# A minibinder for a Streptomyces oxidoreductase

A lone histidine stood among the alanines and leucines of the binding site on the target, an NAD(P)-dependent oxidoreductase from Streptomyces. The site was largely nonpolar, with a few charged residues.

Target sequence: MDERALRPAVAGRDAVLSAVGAPTNKRAGIASAATRGIVRAMAAGDVRRLVAISAAPVGEVTQGEALLGRAVLWPLVRAAFRKVYADLAVMERVIAASDTDWTVVRPPRLLDRPLTGTYRTALGTGVRDGHSLSRADLAHAMLALLDGPRAVRQYVGVAY

Starting binder of 64 residues: MDKLKVNEKEIKKDGNVSVVEIDAEYEGEKAKYWRLEKDGKPVAPFFNKEFAEIAVKVLKKMIQ

Structure prediction before any mutation:
């Protein structure tokens, strides 16, 4: 996405909430490309606060704590979702290299269930035994991170 | 900024919270996103329609 087409998205805002869609593997590079445009537009508009959605598997790969270390399942998982997770990893590096007051939220499997307002958060790590989160509760967590204590320049795990 | 074309369409509203679908084009390059608004003011852009619509309901409940 071109940063100039994204300027209206960030102009005059106090913050940007970047939600990663769930594109197919055929759309590898979408999250990282969109994020580059967003960060550039934020710089041009002097918008500092960014809350972005990544995914728990990205944190697991980067930490070497792959619970999918069983050889049989890991190659299949990696093959099926490798493009999406690789793109999210690039997105996270783009954000970390930026001058934004960023927070990267890493949810697990997202469910289509009602808002509860009750979930766990973990600064700098994943949520232990966190296997799911509803999209409504993810939205709640992101909005709360905008106004609550700032988790600036932090990765935040969010899960039930 | 000479050829920026922007089309806006409100697709969801819940009281003072709404989502506007934005189709922007600059020199042939397109961007589509969904802007969450509160009291007519922009809160944040989203790049997934379904999530933005969920966020309308969530934000409304958070501000009561």
């Amino acid at each position: 996405m071109d940063e100039r087409a994204l300027r209206p998205a960030v102009a005059g805002r106090d913050a940007v909430l970047s939600a990663v869609g769930a594109p197919t593997n055929k759309r590898a590079g979408i999250a990282s490309a969109a994020t580059r445009g967003i960060v550039r537009a934020m710089a041009a508009g002097d918008v500092r606060r960014l809350v972005a959605i990544s995914a728990a598997p990205v944190g697991e790969v980067t930490q070497g704590e792959a619970l999918l270390g069983r050889a049989v399942l890991w190659p299949l998982v990696r093959a099926a979702f490798r493009k999406v997770y690789a793109d999210l990893a690039v997105m996270e590096r783009v954000i970390a290299a930026s001058d934004t007051d960023w927070t990267v939220v890493r949810p697990p499997r997202l469910l289509d269930r009602p808002l509860t307002g009750t979930y766990r958060t973990a600064l700098g790590t994943g949520v232990r035994d966190g296997h799911s989160l509803s999209r409504a509760d993810l939205a709640h967590a992101m909005l709360a991170l905008l106004d609550g204590p700032r988790a600036v320049r932090q990765y935040v795990g969010v899960a039930y | 900024m000479d050829k920026l074309k922007v089309n806006e369409k409100e697709i969801k509203k819940d009281g003072n919270v709404s989502v506007v679908e934005i189709d922007a084009e600059y020199e042939g390059e397109k961007a589509k996103y969904w802007r969450l608004e509160k009291d007519g003011k922009p809160v944040a852009p989203f790049f997934n329609k379904e999530f933005a619509e969920i966020a309308v309901k969530v934000l409304k409940k958070m501000i009561q």

The structures and binding outcomes described here all came from a model, not from measurement. Each trial made one mutation in the binder and was compared with the running best, initially the starting design.

## The binder's helix

Trial 1, F51W, was predicted to impair binding. The binder's F51 sat in a nonpolar pocket formed by target A19, I53, L138, A139 and M142. Tryptophan lost target M142 while reaching A22, L110 and R135. The larger ring touched more of the target, but apparently fitted no better.

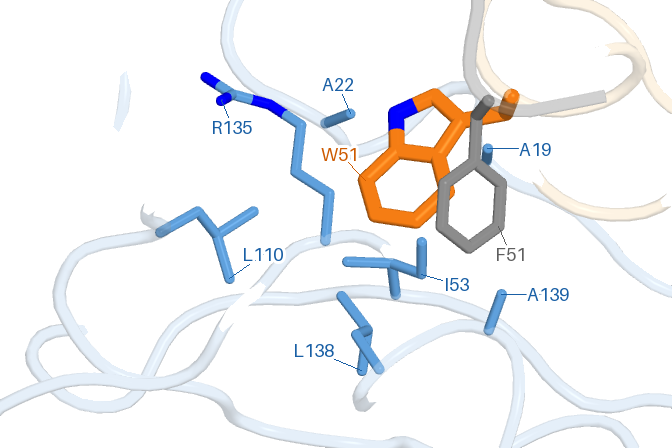
F51W, with the old side chain in gray, the new one in orange and target residues, including A19, I53 and L138, in blue. Throughout, dashed lines are the polar contacts of just the one model drawn; the text goes by what most predictions agree on, which may be fewer bonds.

With I54V, trial 2 was predicted to bind more weakly. Isoleucine lay against R135 and A136 on a target helix, whereas valine, one carbon smaller, reached only A136. The lost packing against the arginine was the likely cost.

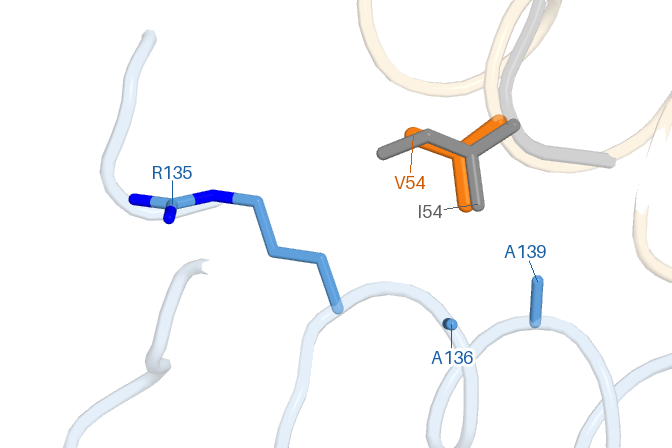
I54V beside target R135, A136 and A139.

Trial 3 introduced V58A, which was predicted to destabilize the complex. Valine had touched target L115, A136, A139 and H140, and alanine kept only the last two. The binder's K61 gained contacts with target T116 and G117, but these seemingly could not replace valine's two methyl groups.

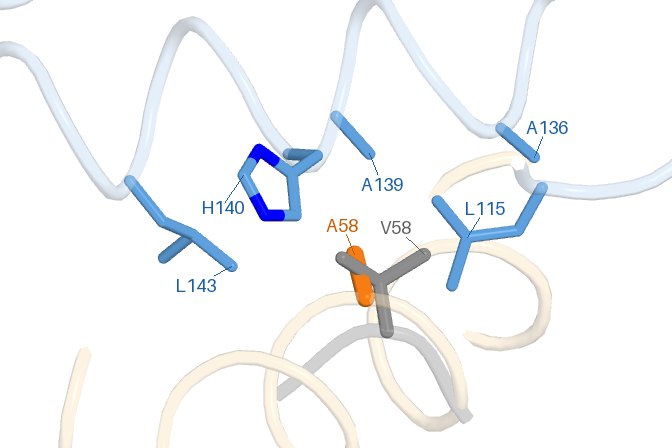
V58A among target L115, A136, A139, H140 and L143.

F51R, in trial 4, was predicted to impair binding severely. Phenylalanine had occupied the pocket around target I53, but the arginine variant could not be placed reliably. Burying a charge among nonpolar side chains is expensive, which offered a plausible explanation.

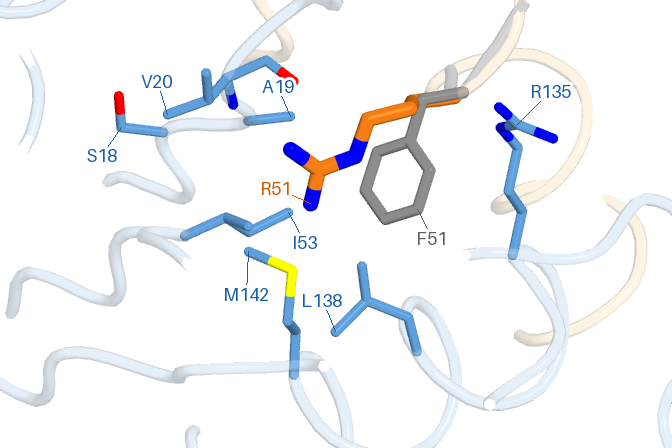
F51R laid onto the earlier design's pose, near target A19, I53, L138 and M142.

## The loops and the helix's far end

In trial 5, E27L was predicted to leave binding about the same. This loop glutamate only grazed target R4, and leucine made no lasting contact, so there was probably little to lose.

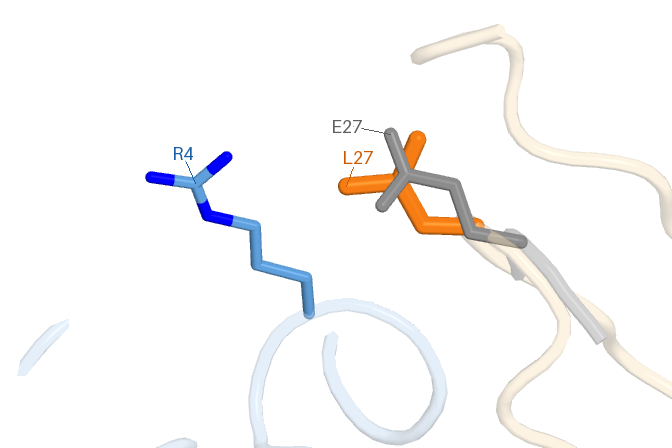
E27L near target R4.

Trial 6, L4A, also made little difference to predicted binding. The binder's L4, in a loop, rested on target P8, which alanine scarcely reached. That contact appeared to be dispensable.

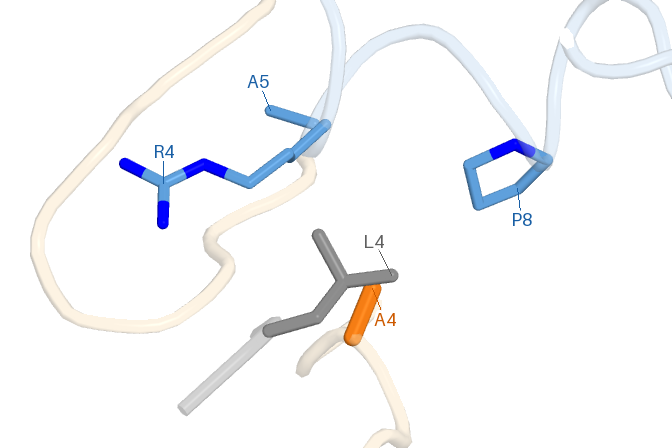
L4A beside target R4, A5 and P8.

The L59P mutation of trial 7 was predicted to destabilize the complex greatly. Leucine had met target L143 from the binder's helix, and no dependable arrangement emerged with proline. Because proline lacks the backbone NH needed for helical hydrogen bonding, damage to the helix may have mattered more than the lost contact.

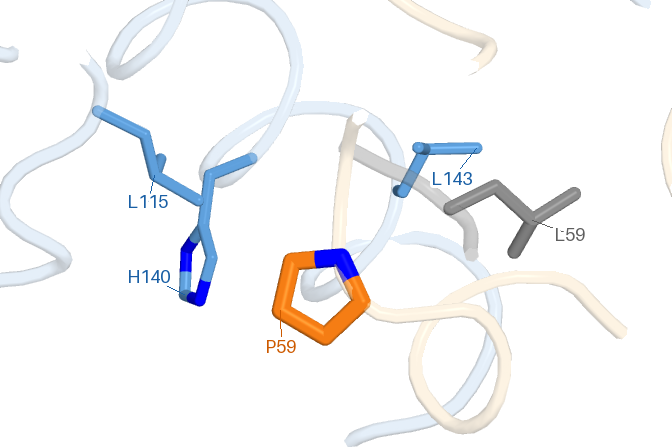
L59P laid onto the earlier design's pose, with target L115, H140 and L143.

## The binder's strands and flanking contacts

Trial 8 made Y33L, and the variant was predicted to bind more weakly. From the binder's third strand, tyrosine had packed against target A9 and hydrogen-bonded to its backbone. A leucine side chain cannot form that bond, a possible cause of the loss, although the variant's placement was too uncertain to show its contacts.

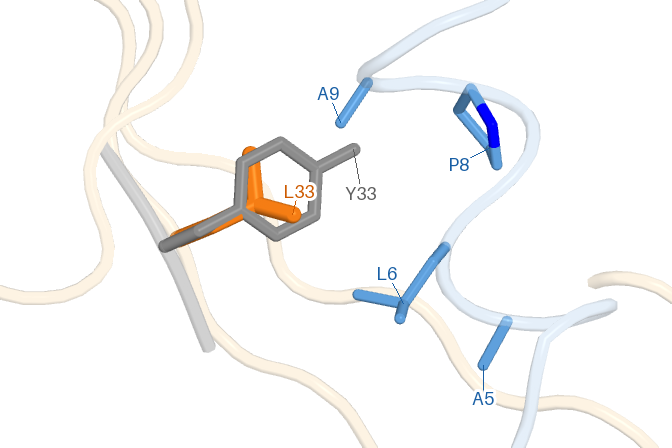
Y33L near target A5, L6, P8 and A9.

R35I, in trial 9, was predicted to impair binding. On the same strand, the binder's R35 lay near target R13, bringing two positive charges together. Isoleucine removed that pairing and packed against R13, so the contacts did not explain the outcome.

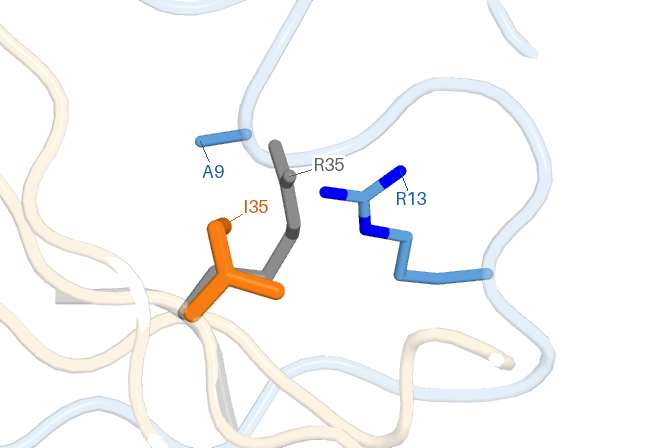
R35I with target A9 and R13.

For K61R in trial 10, predicted binding was essentially unchanged. Both long, positive side chains leaned on target L115 from late in the binder's helix. A hydrogen bond appeared between the binder's Y26 and target R4, without evident benefit.

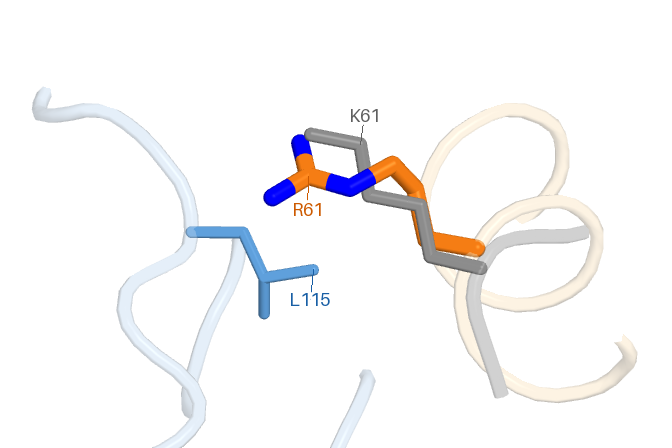
K61R beside target L115.

Trial 11, F47L, was predicted to bind about as tightly as the running best. In the loop before the binder's helix, phenylalanine touched target M1, L6 and I38, while leucine touched target V20 and I38. One set of nonpolar contacts seemed to substitute for another, and the starting design remained the running best.

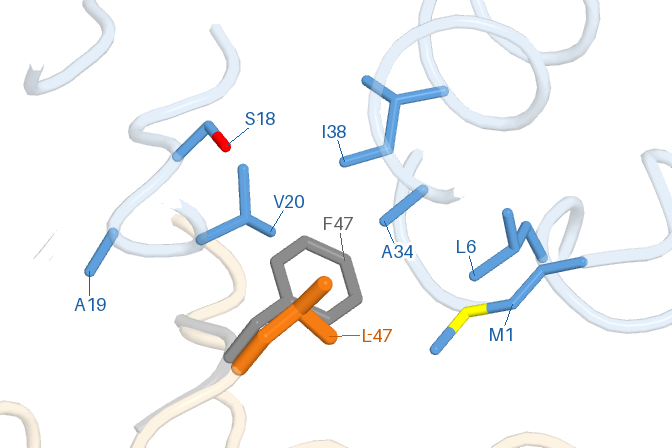
F47L among target M1, L6, V20 and I38.

Trial 12 made P45T, which was predicted to stabilize the complex greatly. Proline, in the binder's fourth strand, had rested against target A9 and V16. Threonine gave up V16 but kept the A9 contact, added a hydrogen bond to the A9 backbone, and formed a backbone-to-backbone hydrogen bond with target L17.

Unlike proline, threonine has both a backbone NH and a hydroxyl, and its branched side chain suits a strand. It probably let the binder's strand pair with the target's, although this trial did not separate the backbone's contribution from the hydroxyl's. P45T was carried forward in the new running best.

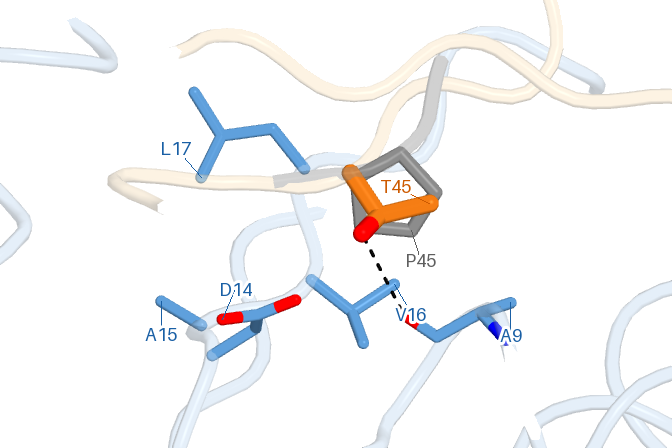
P45T alongside target A9, V16 and L17.

With R35Y, trial 13 was predicted to bind more weakly. In the running best, the binder's R35 had no persistent target contact. Tyrosine packed against target A9 and R13 and hydrogen-bonded to R13 and the backbone of target P8. As with isoleucine, the added contacts left the poorer result unexplained.

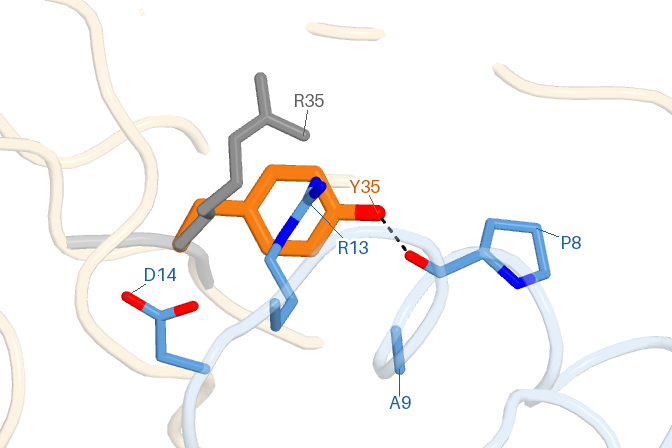
R35Y near target P8, A9, R13 and D14.

E29F, in trial 14, was predicted to neither improve nor impair binding appreciably. Glutamate and phenylalanine both lay against target D2 from the binder's third strand, suggesting that this contact depended little on side-chain chemistry.

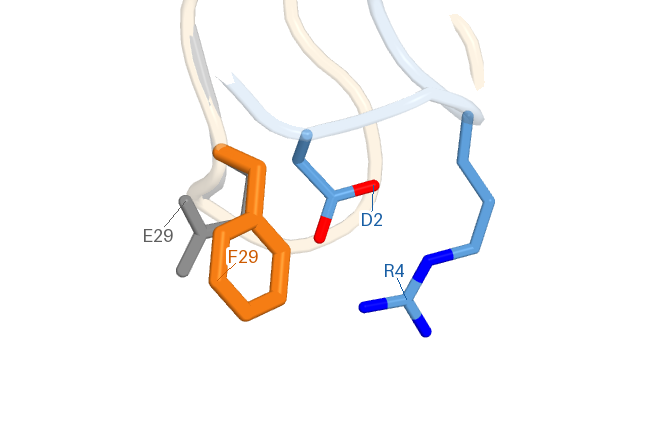
E29F beside target D2 and R4.

Trial 15 introduced F46L, which was predicted to improve binding. Next to the binder's T45, both the old and new side chains packed against target L17. The smaller, more flexible leucine may have fitted better where the strands met, but the unchanged contact did not establish a reason. F46L joined P45T in the running best.

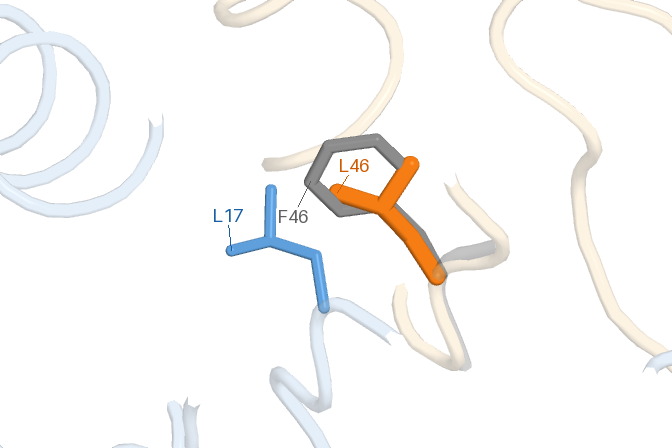
F46L against target L17.

## The pocket and the polar rim

In trial 16, E50K left the predicted stability of the complex about the same. Glutamate, on the binder's helix, only brushed target T24, and lysine found no steady partner. The position was probably too peripheral for a charge reversal to matter.

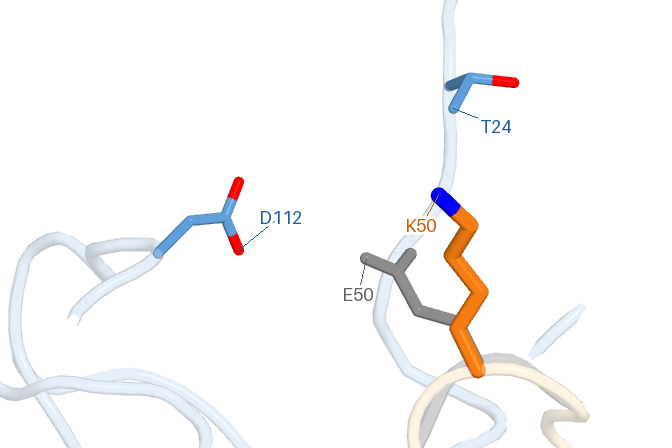
E50K near target T24 and D112.

Trial 17 repeated F51W on the running best, and predicted binding hardly changed. Tryptophan again reached target A22, L110 and R135, this time losing both A139 and M142. Elsewhere, the binder's E27 gained a salt bridge with target R4, and its A44 met target A15. The binder's F47, N48 and I54 lost contacts with target V20, A19 and A136, respectively.

These gains and losses may have balanced, and F51 was retained. The contrast with trial 1 suggested that a mutation's effect depended on the design that received it.

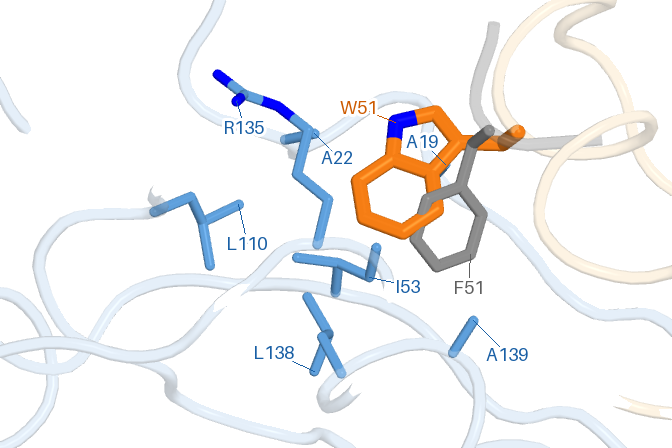
F51W among target A19, A22, I53, L110, R135 and L138.

E27D, in trial 18, was predicted to have little effect on binding. Neither acid held a contact with the target from this loop, consistent with the earlier tolerance of leucine.

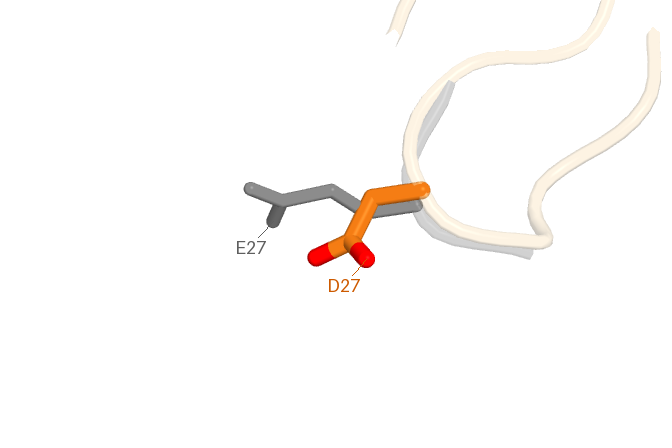
E27D, with no target residue close enough to be drawn.

With E29K, trial 19 was predicted to bind about as tightly as the running best. Lysine touched target D2 just as glutamate had. Opposite charges might have attracted, but no salt bridge appeared.

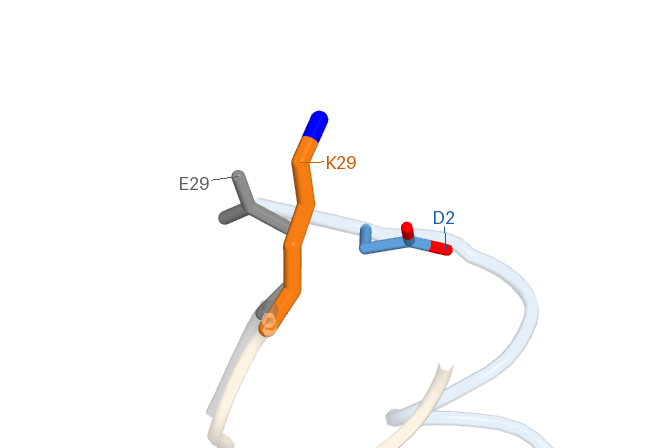
E29K beside target D2.

## The interface as a whole

The best design overall carried P45T and F46L. It was predicted to bind far more tightly than the starting design, and its interface was modelled with confidence.

Final binder: MDKLKVNEKEIKKDGNVSVVEIDAEYEGEKAKYWRLEKDGKPVATLFNKEFAEIAVKVLKKMIQ

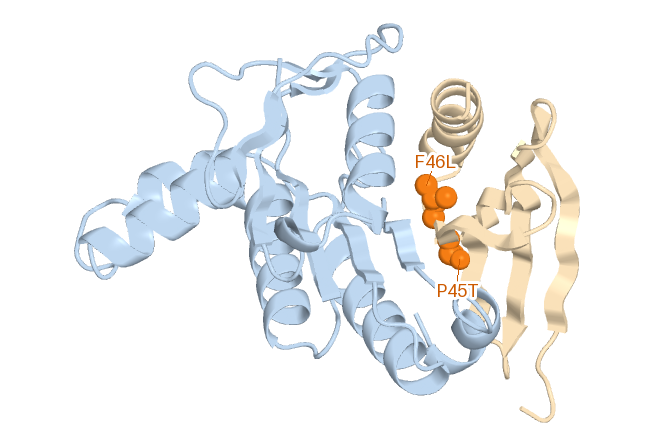
The final complex, with the target in pale blue, the binder in pale orange and the side chains that differ from the start as orange spheres.

Against this target, the predictions favored a binder strand able to hydrogen-bond to the backbone of target A9 and L17. That meant threonine over proline at binder position 45 and leucine over phenylalanine at 46, with the binder's Y33 also bonding to target A9. On the binder's helix, they favored nonpolar side chains of sufficient size: phenylalanine at 51 for the pocket, where tryptophan offered no gain, and isoleucine at 54 and valine at 58 against the target helix bearing A136 and H140.

The predictions disfavored arginine in the pocket, proline at binder position 59, smaller side chains at 54 and 58, and isoleucine or tyrosine in place of the binder's R35, despite their added contacts. They were largely indifferent to the mutations tried at binder positions 4, 27, 29, 47, 50 and 61.